A helical tyrosine with acidic neighbours was the landmark of the site on the target, a DUF3791 domain-containing protein from Eubacteriales.

Target sequence: MTDTLAFKAFCFEAYKAEKNLNGREAMRIFKEYGVLDYLGKFYDVLHTTGREYMIEDIDKFIEARKRA

Starting antibody Fv: VH: EVQLVESGGGLVQPGGSLRLSCAASGFTISSYIMHWVRQAPGKGLEWVASIRPSRGTIYYADSVKGRFTISADTSKNTAYLQMNSLRAEDTAVYYCARGPGPDSGGYSNGDYWGQGTLVTVSS VL: DIQMTQSPSSLSASVGDRVTITCRASQSIYFFLAWYQQKPGKAPKLLIYSATNLQSGVPSRFSGSRSGTDFTLTISSLQPEDFATYYCQQFYSSPYTFGQGTKVEIK

In silico complex, binder last:
Amino acid sequence: MTDTLAFKAFCFEAYKAEKNLNGREAMRIFKEYGVLDYLGKFYDVLHTTGREYMIEDIDKFIEARKRA
Amino acid sequence: EVQLVESGGGLVQPGGSLRLSCAASGFTISSYIMHWVRQAPGKGLEWVASIRPSRGTIYYADSVKGRFTISADTSKNTAYLQMNSLRAEDTAVYYCARGPGPDSGGYSNGDYWGQGTLVTVSS
Amino acid sequence: DIQMTQSPSSLSASVGDRVTITCRASQSIYFFLAWYQQKPGKAPKLLIYSATNLQSGVPSRFSGSRSGTDFTLTISSLQPEDFATYYCQQFYSSPYTFGQGTKVEIK
């Protein structure tokens, strides 16, 4: 039922809402840190973890990329 | 072989405390989300708490916040539920269940469950 | 909190019948839903994860579907071993609530 594109769109909207960002700023962050590719690679685990744990994973991925 | 074994249940008076253990084998709990779920006699399932040991991220049901503490000891591959200020309505079989891990091997919540341990809170 | 309203609370059916059990979420939970089977005196067993995915080792007569906030577990041809109580659980937002259960009795 769910493909990776629909999952990526869901994650983007959930992240935007959770961080109280506008779409331009959220997309800039996702593009800058390669979040969409990450979501594609780890889809099989991420889409089953629950929304709260999924957002935690995105945050930690971005934080790790900021320090590189 | 993946196994989960709960222990530490028993009879306790209201206001008392118990610590439940969930010993895991066949996988490393630090790589997975772990859940506690309870079932009062003759009733349905109720989620109690979850932990991601790798990050220390914890969530609780409102009915147990401030009274129960979930934790994990990765060196013993064991999750715990410390239950304080127990009430009659806490009487239930307590299960632990494995959730997804960010590593390979687990994709779903509740793919493995323990056998349960009975907690009875009675005067 | 997200309420999961399961229906029916119980049903009786004959071997070979098609059985449908529904969970309705009080808000959107997307795909974050699992279905479990529980037999008396046993721990729950996972049947369906992420609303529609059949867990490994579960017979293909079980299937899950989603329409908006309505989630359905279907048993295409009921077998004697399917006597059990069935639960849904959401994983969208804590507390990760269960439905109240549906008891399936074999006539």

All structures and binding outcomes described here were computed, and none was measured. The prefixes H: and L: mark the binder's heavy and light chains, each numbered sequentially, while target residues have no prefix. Each step modified the incumbent, the best design so far.

## Step 1: H:33

The first replacement was I to Y at position H:33 in CDR-H1, whose contacts were unknown because the starting design could not be placed reliably on the target. The variant scored below the start. Its placement was also uncertain, leaving no structural explanation.

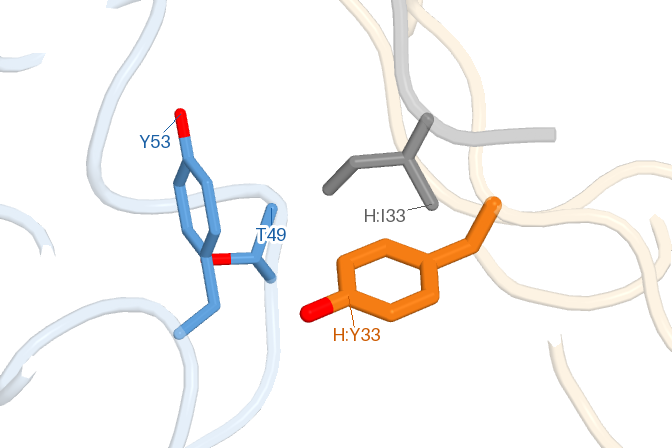
I to Y at position H:33 is shown with T49 and Y53, with the old side chain gray, the new one orange and target residues blue. Each close-up shows one of several predicted models, with close polar atoms joined by dashes; a bond that most other predictions lack is treated as absent in the text.

## Step 2: H:55 and H:102

R to L at position H:55 (CDR-H2) accompanied P to V at position H:102 (CDR-H3), again without known prior contacts. Predicted affinity rose, and this design became the incumbent. In the now defined complex, H:L55 lay against E56, and H:V102 against F42, V45, L46 and D57. Covering that largely nonpolar patch may have helped, but neither replacement was tested alone.

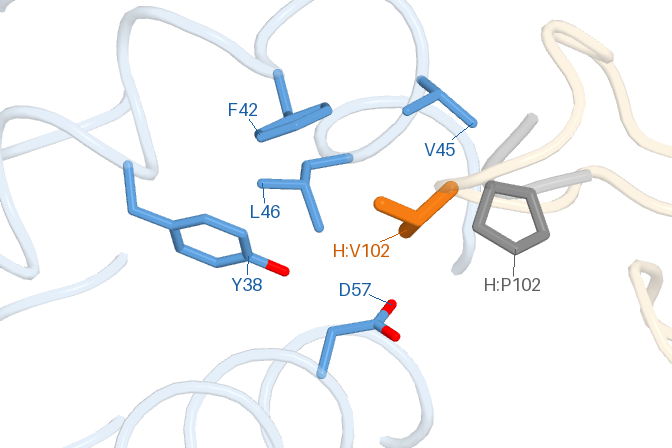
P to V at position H:102 is shown with target Y38, F42, V45, L46 and D57.

## Step 3: H:52 and H:59

This step combined R to E at position H:52 with Y to L at position H:59. Both original CDR-H2 residues touched Y53; the arginine also formed salt bridges with E56 and D57, and the tyrosine contacted E52. The variant scored far below the incumbent and lacked a dependable pose. Charge repulsion from the acidic pair plausibly contributed.

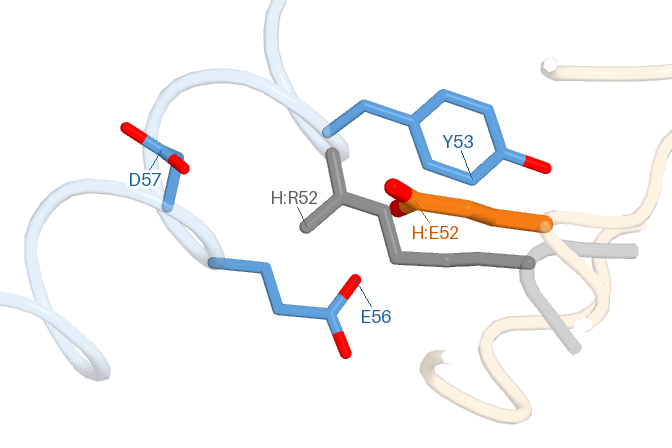
R to E at position H:52 is shown with target Y53, E56 and D57.

## Step 4: H:33 and H:106

I to M at position H:33 came with G to L at position H:106 (CDR-H3). The isoleucine had rested on Y53, and the glycine had grazed V45. The pair was predicted to diminish binding greatly. No reliable pose remained to show which replacement was responsible.

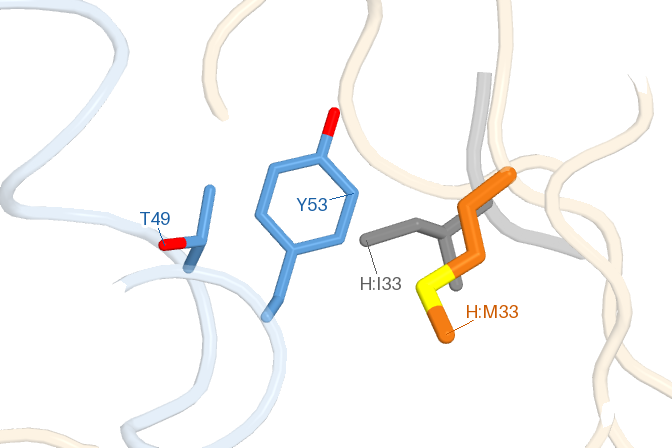
I to M at position H:33 is shown with target T49 and Y53.

## Step 5: L:91

F to N at position L:91 (CDR-L3) altered a residue whose backbone hydrogen-bonded to that of R51. The score was essentially unchanged, and the incumbent stayed. Asparagine kept that bond, added one to the T48 backbone and touched G50, but H:V102 lost F42, V45 and L46. Gains and losses may have cancelled.

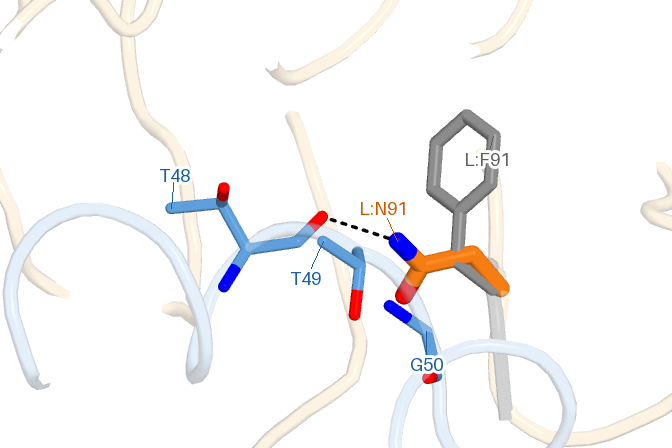
F to N at position L:91 is shown with target T48, T49 and G50.

## Step 6: L:31

F to W at position L:31 (CDR-L1) enlarged a ring lying against F7, F10 and H47. The replacement was predicted to boost binding and was kept. Tryptophan retained those contacts and hydrogen-bonded to the H47 backbone, which L:S50 ceased to do. An indole probably suited this aromatic patch by offering both a broad face and a hydrogen-bond donor.

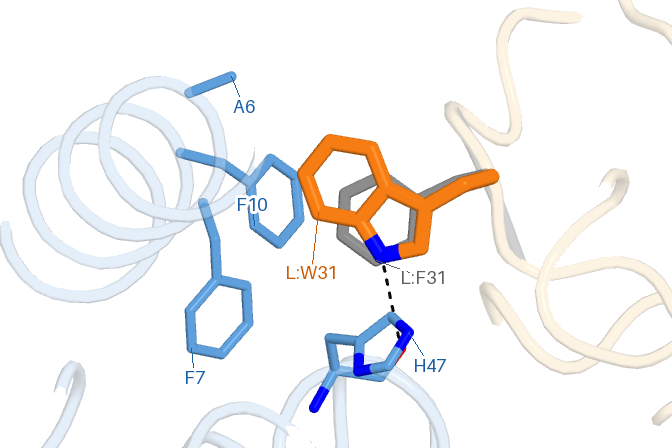
F to W at position L:31 is shown with target A6, F7, F10 and H47.

## Step 7: H:101

G to N at position H:101 (CDR-H3) added a side chain where glycine had only brushed V45. Predicted affinity fell sharply, and the pose became uncertain. The loop may have needed glycine's small size or backbone freedom.

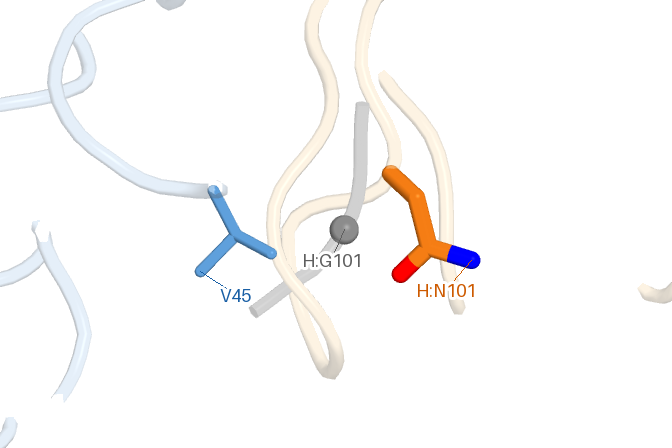
G to N at position H:101 is shown with target V45.

## Step 8: H:102 and L:92

V to Y at position H:102 was paired with Y to Q at position L:92 (CDR-L3). The valine had contacted F42, V45, L46 and D57; L:Y92 had touched F10 and R51, also bonding to R51 through its backbone. This design scored far above the incumbent and succeeded it.

H:Y102 lay against F42, V45 and D57 and hydrogen-bonded to Y38 and D57, while L:Q92 made only a backbone bond with R51. A ring ending in a hydroxyl seemed well matched to a nonpolar patch with a polar rim, although the two contributions were not separated.

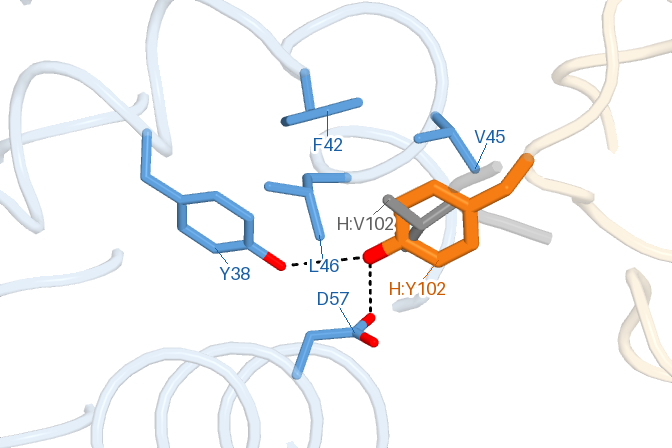
V to Y at position H:102 is shown with target Y38, F42, V45, L46 and D57.

## Step 9: H:59

Y to N at position H:59 removed a ring that had rested on E52 and Y53. The variant was predicted to bind more weakly. Asparagine and H:S50 both hydrogen-bonded to Y53, apparently too little to offset the lost packing and a lost bond between L:S94 and E52.

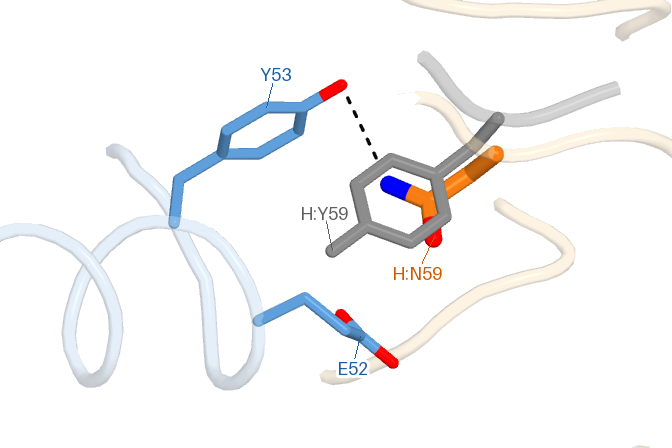
Y to N at position H:59 is shown with target E52 and Y53.

## Step 10: H:59 and L:93

Y to V at position H:59 removed the same ring, alongside S to H at position L:93 (CDR-L3), where serine had scarcely reached E52. The result was far inferior by the score. Valine contacted only E52, and histidine skimmed R51 and E52. As in step 9, lost packing against Y53 may have mattered.

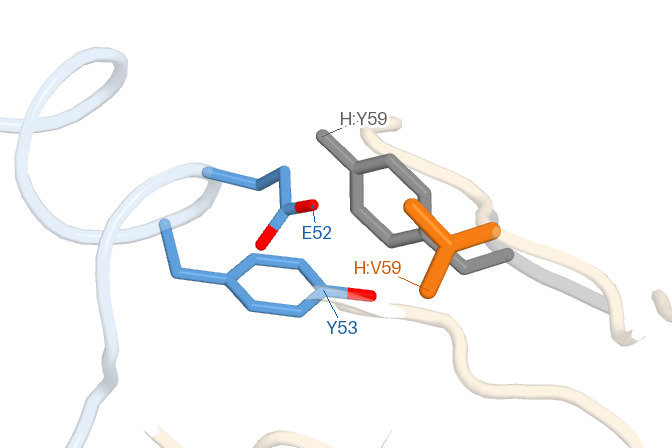
Y to V at position H:59 is shown with target E52 and Y53.

## Step 11: H:58 and L:91

I to F at position H:58 (CDR-H2) joined F to Y at position L:91. The old residues had made only glancing contacts, H:I58 with Y53 and L:F91 with T48, T49 and G50. Predicted affinity fell steeply. Neither new ring engaged the target firmly, while H:T57 lost Y53 and H:N109 lost its bond to T48, suggesting indirect disruption.

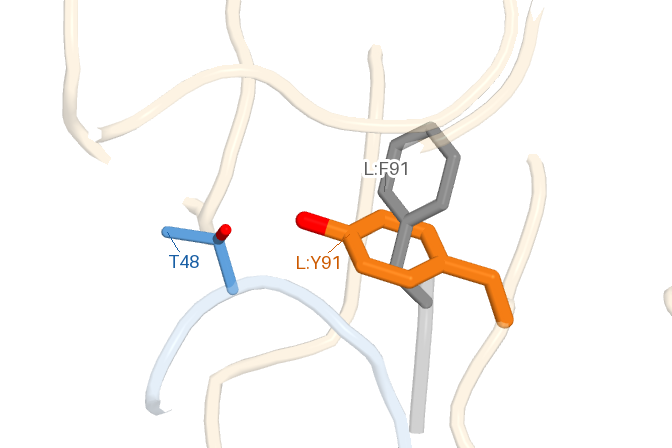
F to Y at position L:91 is shown with target T48.

## Step 12: H:33 and L:50

Next came I to V at position H:33 and S to T at position L:50 (CDR-L2). Isoleucine had contacted T49 and Y53, and serine had hydrogen-bonded to H47. The pair scored far below the incumbent. Valine no longer reached T49, and threonine touched H47 and T48 without the hydrogen bond. Either loss could have been costly.

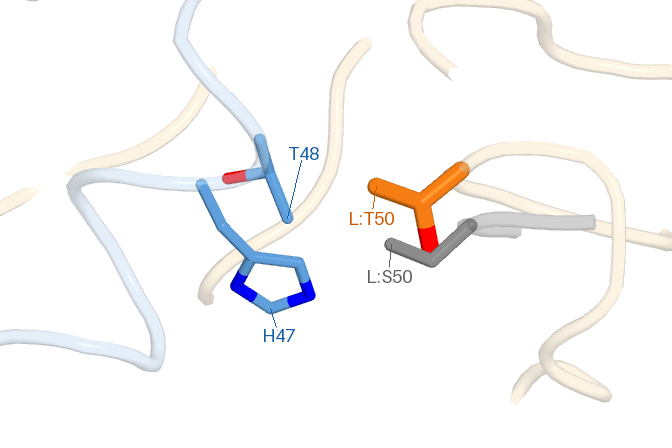
S to T at position L:50 is shown with target H47 and T48.

## Step 13: L:32

F to Y at position L:32 (CDR-L1) added a hydroxyl to a ring set against F10, T48 and G50. The variant was predicted to bind much more weakly. Its contacts were unchanged and did not explain the drop; burial of an unpaired hydroxyl was one possibility.

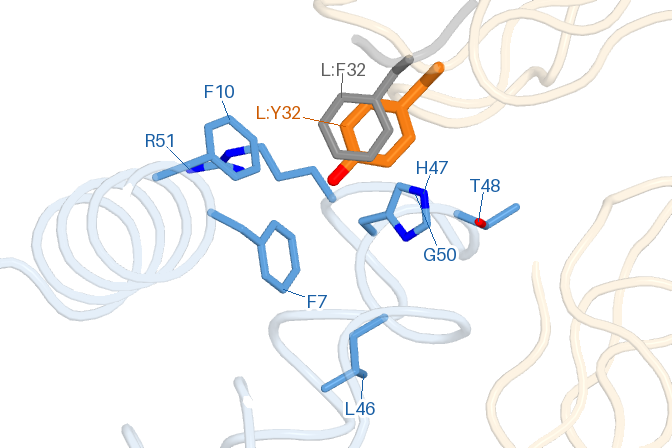
F to Y at position L:32 is shown with target residues including F10, T48 and G50.

## Step 14: H:52

R to F at position H:52 exchanged the arginine that touched Y53 and paired with E56 and D57. This was predicted to diminish binding severely. Phenylalanine still met Y53 but could form no salt bridges. Consistent with step 3, positive charge appeared important here.

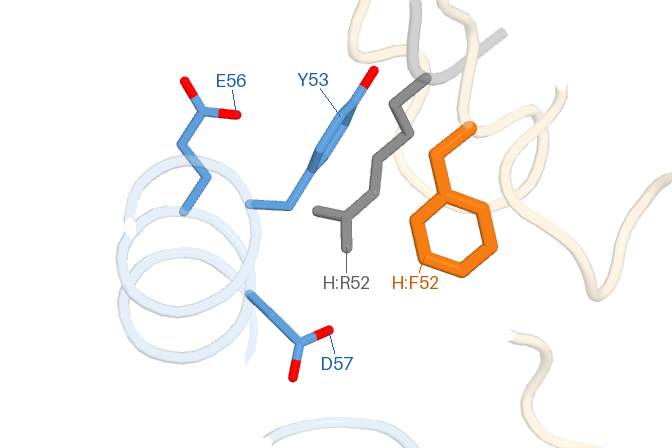
R to F at position H:52 is shown with target Y53, E56 and D57.

## Step 15: H:57 and L:50

T to Y at position H:57 (CDR-H2) accompanied S to N at position L:50. Threonine had touched and hydrogen-bonded to Y53 and E56, and serine had bonded to H47. By the score, the variant was far inferior. Tyrosine reached K60, and asparagine added a bond to the H47 backbone and contact with T48. However, E56 lost its hydrogen bond from H:57 and its salt bridge with H:R52, which may have outweighed those gains.

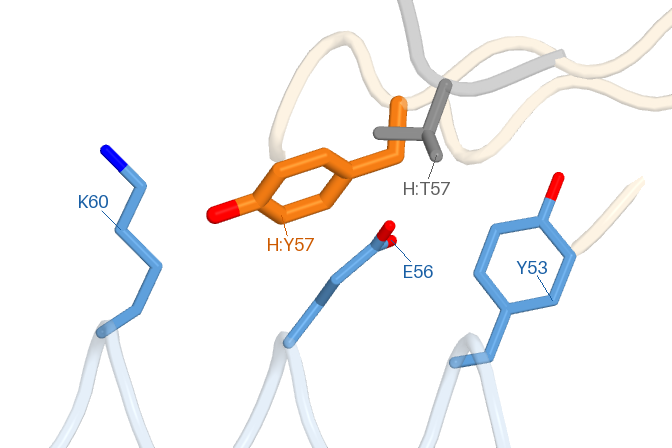
T to Y at position H:57 is shown with target Y53, E56 and K60.

## The resulting interface

The best design came from step 8 and carried H:L55, H:Y102, L:W31 and L:Q92. It scored far above the start, with a confidently modelled interface.

Final sequence: VH: EVQLVESGGGLVQPGGSLRLSCAASGFTISSYIMHWVRQAPGKGLEWVASIRPSLGTIYYADSVKGRFTISADTSKNTAYLQMNSLRAEDTAVYYCARGPGYDSGGYSNGDYWGQGTLVTVSS VL: DIQMTQSPSSLSASVGDRVTITCRASQSIYWFLAWYQQKPGKAPKLLIYSATNLQSGVPSRFSGSRSGTDFTLTISSLQPEDFATYYCQQFQSSPYTFGQGTKVEIK

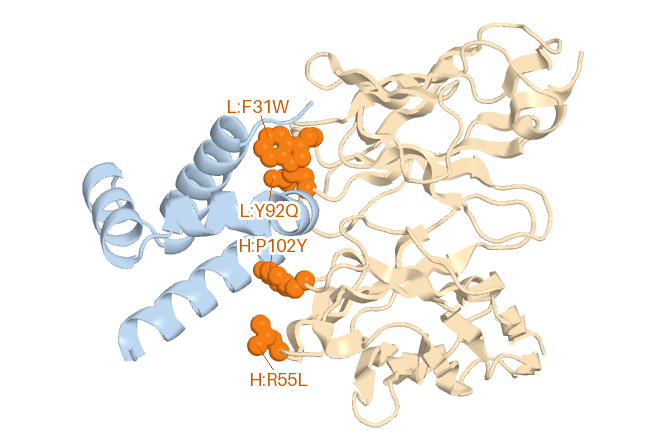
The final complex is shown with the target pale blue, the binder pale orange and side chains differing from the start as orange spheres.

The predictions favored large aromatic residues at two patches: tryptophan at L:31 against F7 and F10, and tyrosine at H:102 (introduced together with L:Q92) over F42 and V45, bonding to Y38 and D57. Around Y53, they favored arginine at H:52 facing E56 and D57, tyrosine at H:59 and, less certainly, isoleucine at H:33, threonine at H:57 and, beside H47, serine at L:50. They disfavored removing the charge at H:52 or the ring at H:59, enlarging H:G101 to asparagine, adding a hydroxyl to L:F32, and gaining new contacts at the expense of an existing salt bridge.